# Nanobody mutants against a bacterial methyltransferase small domain-containing protein

Target sequence: MSAEAGQGYTEDSLFDGALRCWQPRAGYRFSVDAVLLGHFSAPRPGDRILDLGAGCGIVSLILAYRWPEVRITALELQPELADLSRLNAEINGFSDRFSVITGDFGLIREQVAAGSFDWVFCNPPYRNPADGRVSTDAVQALARHELQADLPAVARAAAFALRNRGRAVFIYPASRLPGLIFTMKNHGLEPKRLQSIHSYPGGEGKLVLLEAVKGGGVEMKLLPPFSIYQEAGGVYTPAMATRYRK

Starting nanobody, numbered sequentially along the chain: EVQLVESGGGLVQPGGSLRLSCAASRFSFSNYYMYWVRQAPGKGLEWVSEIYQDGGSTKYPDSVKGRFTISRDNAKNTLYLQMNSLRPEDTAVYYCAAADALSRKLLEGGEFDWRGQGTLVTVSS

Backbone model:
């Protein structure tokens, strides 16, 4: 039912304490990628948002906090995480516009109505076990807490759920950007905004944020790069720091 | 340049305890995920523990869970590993390692942003 801090869960906060989020002490925990995803796009009042693979609901919580008039559906496979997402919606006062479905987005047709969303957000797991580069206990132990994402399945779910001209927003490894673009376009999701994410200025891009439009025409904006830290080993850039504050 | 310096290794009998320390300097320690990894003779690197930036979450593989405790003191820029109930198979060079939030998320092949030079732990009768 409800969880308490110090009993396998932590309570974290964003926006100077205005947004509270419970999450497992071990296992899946949100990171800077979820924060970046939740700040990348600007829905309009009344927009209907689907969060695919929501985890504890952090992307949904950020969107609900930043955009008081949006309606959110979070879809999460793991019942424990789905229950935490419901708790997190409740403790932040979002329950009247924030619902959670425990379900597999591979079965999206059984979960939501076709074309019923203006936005889809997804922070898919990045690892591909088939790449098998390291088989040590350490790497396998870390991987056990992240779901393997079938990127075509994510694209199919997003394309099904979105209305025509609806938008899908992803955060993903920069090294796999060609595959991301290919898969999105094959499912009628045309890339429109792309931003590379770097640890610091002058470093290689490590993640990308991509916003695509269902049924969209060609031409994409490549946005200015975003850096997390001011320099290697440094503190957050002002841009990154403000994503955590009111 | 970033420095990670491990200490506290040595020879210990099975069932004994050791406490490893890692002094970190020349980077914003509290912004980084910290790790202990080890390498037994003739073996590859094995992850031993992970601790989040604020110390609020820790992870262990089954091989050490319940016996090892990772902790950090962000005011002193120091990482610790308390090792109890040591076994001969825990014999290894133990390394302190760090990853920023993006590198941690991408953990391909066990790559860390920085790794120390290691301290030897020998568990033998």
């Amino acid at each position: 039912m409800s969880a308490e801090a110090g009993q396998g869960y932590t309570e974290d906060s964003l926006f100077d304490g205005a947004l509270r989020c419970w999450q497992p002490r071990a296992g899946y925990r949100f990171s800077v990628d979820a924060v970046l995803l939740g700040h990348f796009s600007a829905p309009r009042p009344g927009d209907r948002i689907l969060d695919l693979g929501a985890g504890c609901g952090i992307v949904s919580l950020i969107l609900a906090y930043r955009w008081p008039e949006v309606r959110i559906t979070a879809l999460e496979l793991q019942p424990e995480l789905a229950d935490l997402s419901r708790l997190n919606a409740e403790i932040n006062g979002f329950s009247d516009r924030f619902s959670v479905i425990t379900g597999d987005f591979g079965l999206i047709r059984e979960q939501v109505a076709a074309g019923s969303f203006d936005w889809v957000f997804c922070n898919p797991p990045y690892r591909n076990p088939a790449d098998g580069r390291v088989s040590t206990d350490a790497v396998q132990a870390l991987a056990r807490h992240e779901l393997q994402a079938d990127l075509p399945a994510v694209a199919r779910a997003a394309a099904f759920a979105l209305r025509n001209r609806g938008r899908a927003v992803f955060i993903y490894p920069a090294s796999r950007l060609p595959g991301l673009i290919f898969t999105m376009k094959n499912h009628g999701l045309e890339p429109k905004r792309l931003q590379s994410i770097h640890s610091y200025p002058g470093g290689e891009g490590k993640l990308v944020l991509l916003e695509a439009v269902k049924g969209g025409g060609v031409e994409m904006k490549l946005l200015p790069p975003f850096s997390i830290y001011q320099e290697a080993g440094g503190v957050y850039t002002p841009a990154m720091a403000t994503r955590y504050r009111k | 340049e970033v420095q990670l310096v491990e200490s506290g290794g040595g020879l210990v009998q099975p069932g004994g305890s050791l406490r490893l320390s890692c002094a970190a300097s020349r980077f914003s320690f509290s912004n980084y995920y910290m790790y202990w990894v080890r390498q037994a003779p003739g073996k590859g690197l094995e992850w031993v523990s992970e601790i989040y930036q604020d110390g609020g979450s820790t992870k262990y593989p089954d091989s050490v869970k319940g016996r090892f405790t990772i902790s950090r003191d962000n005011a002193k820029n120091t990482l610790y590993l308390q090792m109890n109930s040591l076994r001969p198979e825990d014999t290894a060079v133990y390394y302190c390692a760090a990853a920023d939030a993006l590198s941690r998320k991408l953990l391909e092949g066990g790559e860390f942003d920085w790794r120390g030079q290691g301290t030897l732990v020998t568990v033998s009768s």

All structures and mutation effects here come from computational prediction, not measurement.

## Y52E

Binder Tyr52, in CDR2, rests against target Arg29. Is it true that Y52E would leave binding unaffected?

No, binding is predicted to rise. Glu52 keeps the contact with Arg29 and adds a salt bridge, which probably outweighs binder Lys59 losing touch with target Gly27. This mutant becomes the parent, the best design so far, on which further mutations are made.

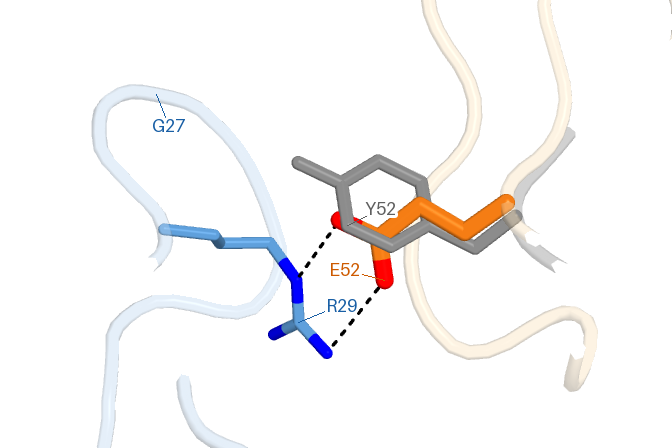
Y52E near target Gly27 and Arg29, with the old side chain gray, the new one orange and target residues blue. The close-ups each come from a single predicted structure, whose polar contacts are dashed; only those that persist from model to model count as bonds in the text.

## L102F

Binder Leu102, in CDR3, nestles among target Ile197, His198, Lys206, Leu207 and Ile228. If the L102F mutant were built, would it outbind the parent?

Probably not; it is predicted to fall far short, so Leu102 stays. No reliable binding arrangement emerges, perhaps because a rigid ring cannot fit the space leucine fills.

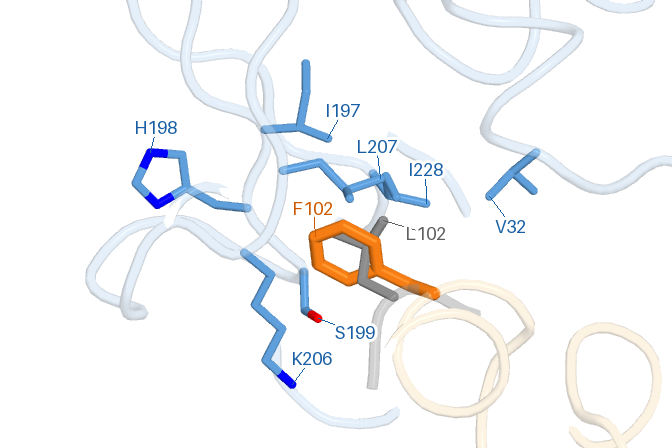
L102F among target Ile197, His198, Lys206, Leu207 and Ile228.

## S28V and R104Y

Binder Ser28, in CDR1, shares a backbone hydrogen bond with target Gly233 and touches Val235, while binder Arg104, in CDR3, has no lasting target contact. What is the expected effect of S28V with R104Y?

They are expected to enhance binding, and both join the parent. Val28 keeps serine's contacts and also meets target Gly234. The nanobody shifts, and its Asn31 packs against target Tyr229 and hydrogen-bonds to the Gly234 backbone. Tyr104 finds no steady partner. Better packing by valine is plausible, but neither mutation can be credited alone.

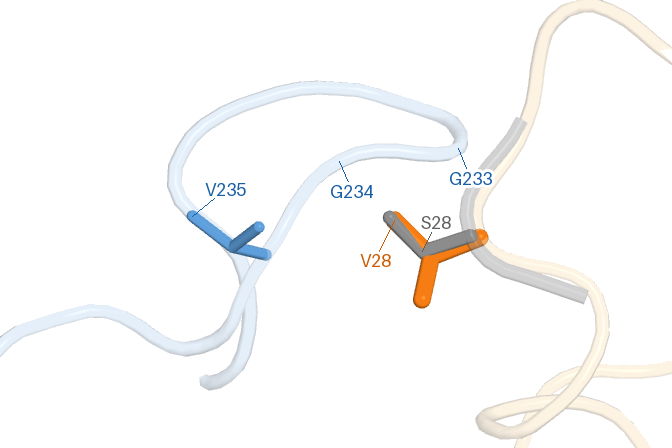
S28V beside target Gly233, Gly234 and Val235.

## Y32R

Binder Tyr32, in CDR1, lies against target Gly233 and hydrogen-bonds to its backbone. True or false: the Y32R mutant and the parent bind about equally?

False; predicted binding is far worse, with no trustworthy placement on the target. Flexible, charged arginine probably cannot reproduce the fit of tyrosine's ring and hydroxyl against this loop. Tyr32 stays.

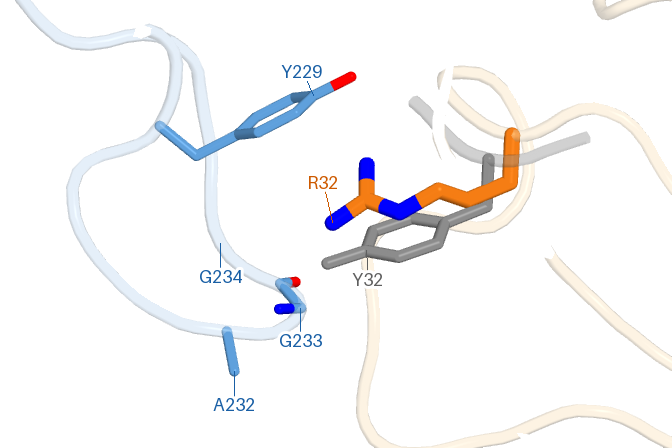
Y32R near target Tyr229, Gly233 and Gly234.

## G56H

Binder Gly56, in CDR2, hydrogen-bonds through its backbone to target Arg25. Would G56H leave binding unaffected?

Yes, essentially, according to the prediction. His56 only grazes target Thr10 and Arg25, the nanobody shifts, and its Val28 loses contact with target Val235. The ring seems to add little, and the parent stands.

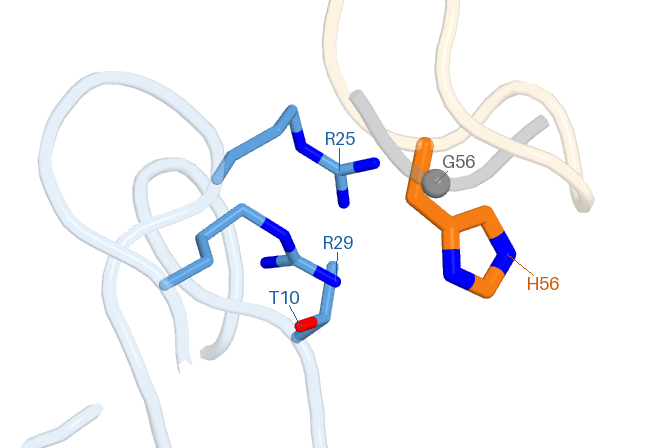
G56H near target Thr10, Arg25 and Arg29.

## E108Y

Binder Glu108, in CDR3, has no consistent target partner. Would an E108Y mutant beat the parent?

Probably not; they are predicted to be about even. Tyr108 reaches target Asn128, but this contact appears too peripheral to matter. Glu108 stays.

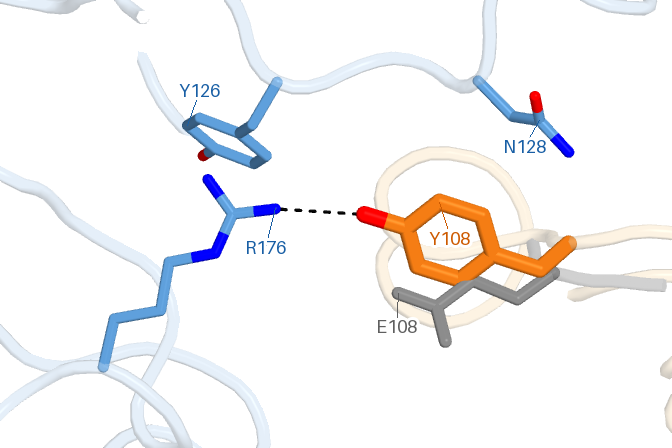
E108Y near target Tyr126, Asn128 and Arg176.

## K105L

Binder Lys105, in CDR3, packs against target Asp33 and Tyr126 and forms a salt bridge with Asp33. What should K105L do to binding?

It is expected to enhance binding, and it enters the parent. Leu105 touches both residues without the salt bridge. Elsewhere, binder Tyr33 gains a hydrogen bond to target Ser31, while binder Ser103 loses one to target Lys206. Leucine may suit the Tyr126 ring while avoiding the cost of stripping water from a charge, which a salt bridge does not always repay.

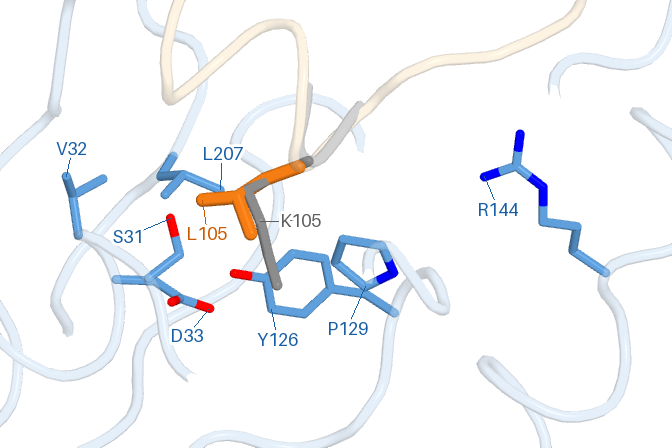
K105L near target Ser31, Asp33 and Tyr126.

## L105Y

Binder Leu105 now sits against target Asp33 and Tyr126. The claim is that the L105Y mutant binds about as well as the parent. True or false?

False; it is predicted to bind far worse, so Leu105 stays. Tyr105 touches target Asp33 and Leu207 and hydrogen-bonds to Asn123 and, through its backbone, Tyr126. Binder Ser103 regains its bond to target Lys206. These contacts do not explain the drop, though the nanobody's shift suggests that the larger ring is awkward to accommodate.

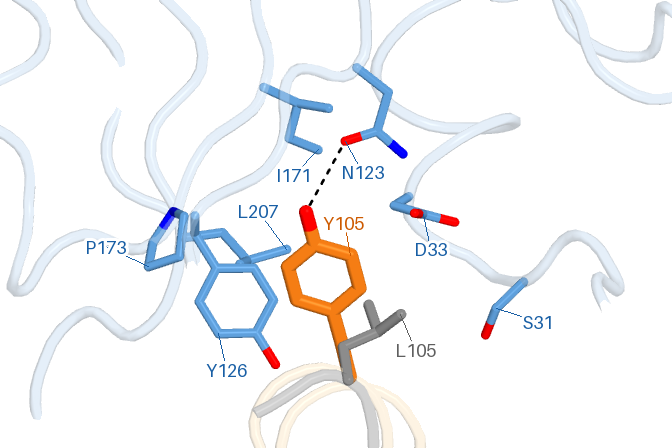
L105Y among target Asp33, Asn123, Tyr126 and Leu207.

## E108W

Binder Glu108 still makes no steady contact with the target. Is it true that E108W would leave binding unchanged?

Yes, predicted binding is essentially the same, and the mutation is set aside. Trp108 leans on target Arg127, but as with tyrosine here, an added aromatic contact brings no evident benefit.

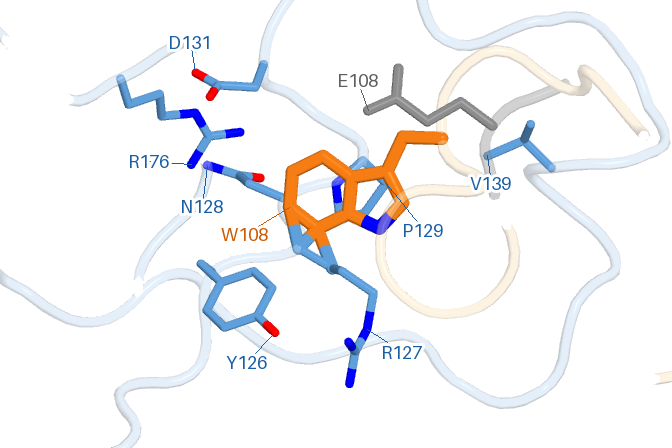
E108W near target Tyr126, Arg127 and Asn128.

## L105E and W114T

In the binder's CDR3, Leu105 contacts target Asp33 and Tyr126, and Trp114 contacts target Gly233. Would a mutant carrying L105E and W114T outbind the parent?

Probably not; it is predicted to fall far short, and neither mutation is kept. No dependable complex emerges. Glu105 may repel Asp33, and threonine may be too small to replace tryptophan's packing, but the two effects cannot be separated.

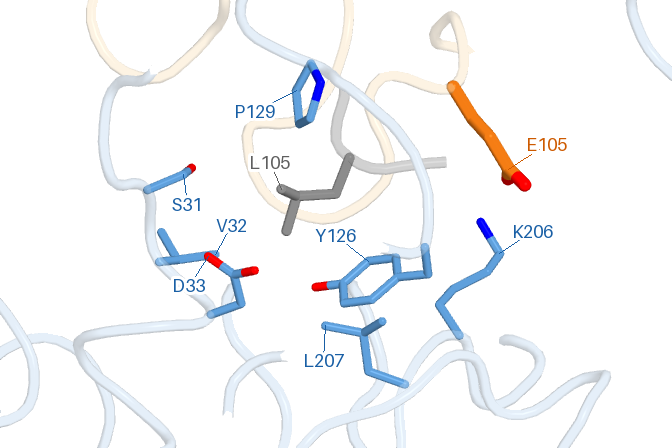
L105E laid onto the parent's pose, near target Asp33, Tyr126 and Lys206.

## D100Y

Binder Asp100, in CDR3, hydrogen-bonds to target Ser199 and touches Tyr229. What effect is expected from D100Y?

It is expected to diminish binding greatly, so Asp100 stays. The mutant cannot be placed with confidence. A bulky ring would plausibly break the hydrogen bond and crowd this site.

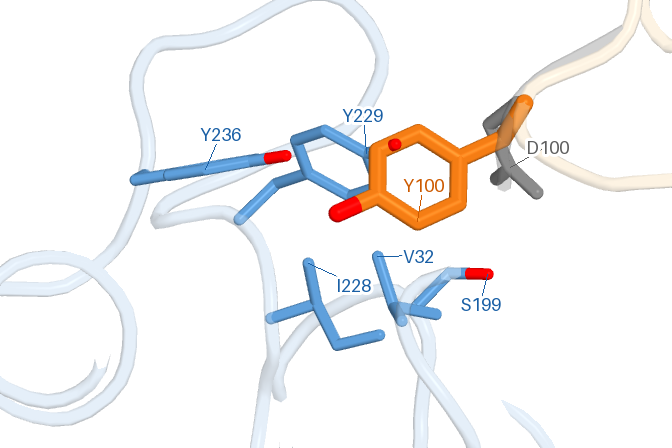
D100Y laid onto the parent's pose, near target Ser199, Ile228 and Tyr229.

## G56S

Binder Gly56 holds target Arg25 through a backbone hydrogen bond. True or false: the G56S mutant and the parent bind about equally?

True, as modelled. Ser56 keeps that bond and adds one to target Arg29 as the nanobody shifts. The new bond may merely replace one with water. Gly56 stays.

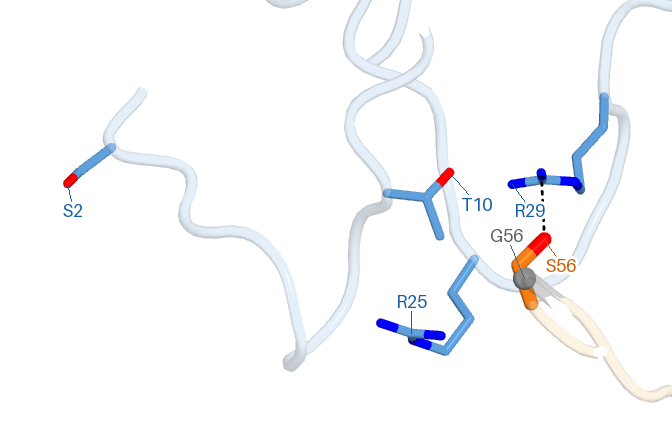
G56S near target Thr10, Arg25 and Arg29.

## G109E

Binder Gly109, in CDR3, has no stable target contact. Would binding be unaffected by G109E?

Yes, computed binding hardly changes, and the parent stands. The nanobody shifts, but Glu109 only brushes target Arg133 and Val134, apparently too loosely to form a useful charge pair with the arginine.

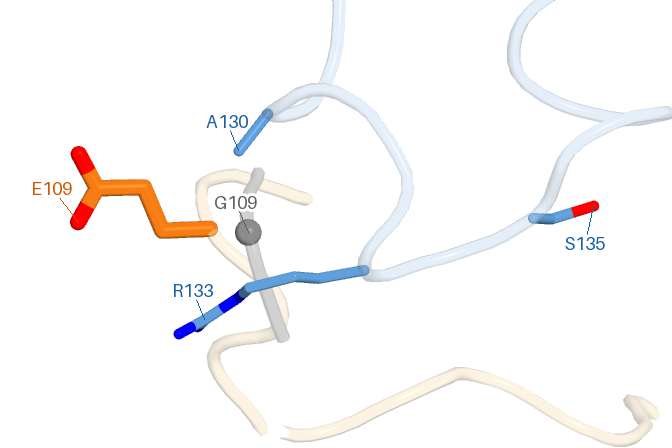
G109E near target Ala130, Arg133 and Ser135.

## F112L

Binder Phe112, in CDR3, does not steadily touch the target. If built, would the F112L mutant beat the parent?

Probably not; predicted binding is about even, so Phe112 stays. Leu112 also lacks a target partner. Binder Asn31 trades its hydrogen bond to target Gly234 for one to Tyr229, while binder Tyr32 gains packing against Tyr229 and a bond to the Gly234 backbone. This rearrangement appears neutral.

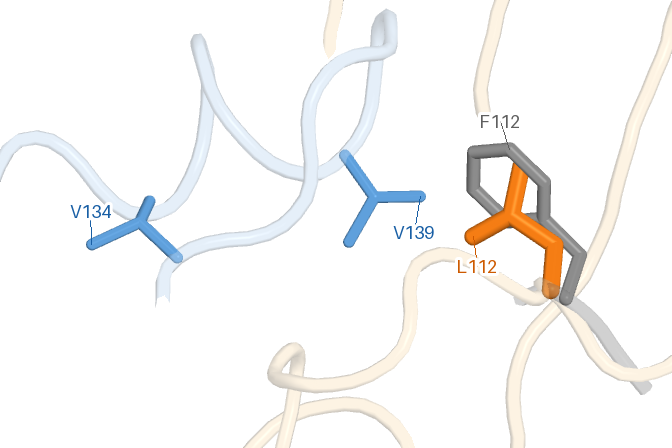
F112L near target Val134 and Val139.

## F112N

Binder Phe112 again starts without a steady target contact. What is the expected effect of F112N?

It is expected to diminish binding, and it is not kept. Asn112 finds no partner either, and the nanobody shifts. Its Asn31 and Tyr32 change contacts just as with F112L, so those changes do not explain the loss. A hydrophobic residue here may support the shape of CDR3.

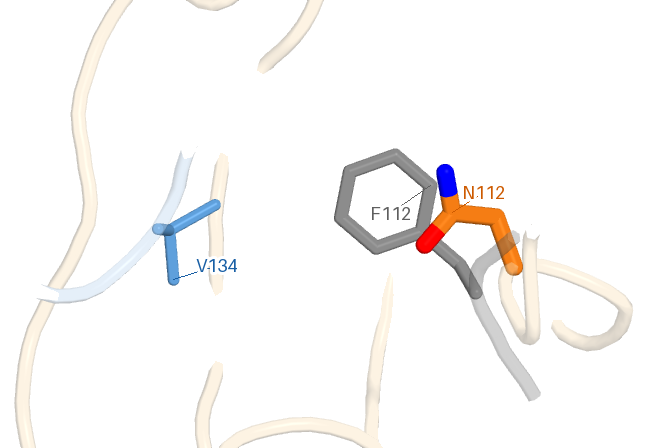
F112N near target Val134.

## The design with S28V, Y52E, R104Y and K105L

The best design overall is: EVQLVESGGGLVQPGGSLRLSCAASRFVFSNYYMYWVRQAPGKGLEWVSEIEQDGGSTKYPDSVKGRFTISRDNAKNTLYLQMNSLRPEDTAVYYCAAADALSYLLLEGGEFDWRGQGTLVTVSS

It is predicted to bind far better than the starting nanobody, with moderate confidence in the modelled interface.

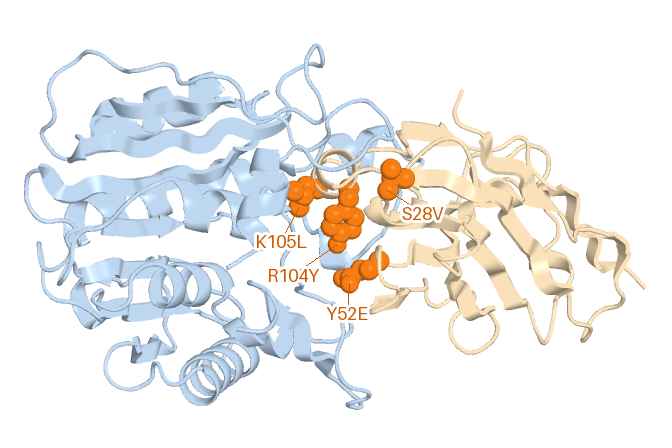
The final complex, with the target pale blue, the binder pale orange and the side chains changed by S28V, Y52E, R104Y and K105L as orange spheres.

## What this target wants

The predictions favor aliphatic side chains at the center of CDR3: binder Leu102 beside target Ile197, Leu207 and Ile228, and binder Leu105 and the untested Leu106 against target Tyr126. Nearby, the binder's short, polar Asp100 suits target Ser199.

In CDR1, they favor binder Tyr32 against the target's Gly233 loop, along with binder Val28, whose benefit appears only in a pairing with Tyr104. In CDR2, they favor acidic Glu52 facing target Arg29. Binder position 112 does best when hydrophobic, while the mutations tried at 56, 108 and 109 make little difference.

The predictions argue against aromatic rings at binder positions 100, 102 and 105, arginine at 32, asparagine at 112, and L105E combined with W114T.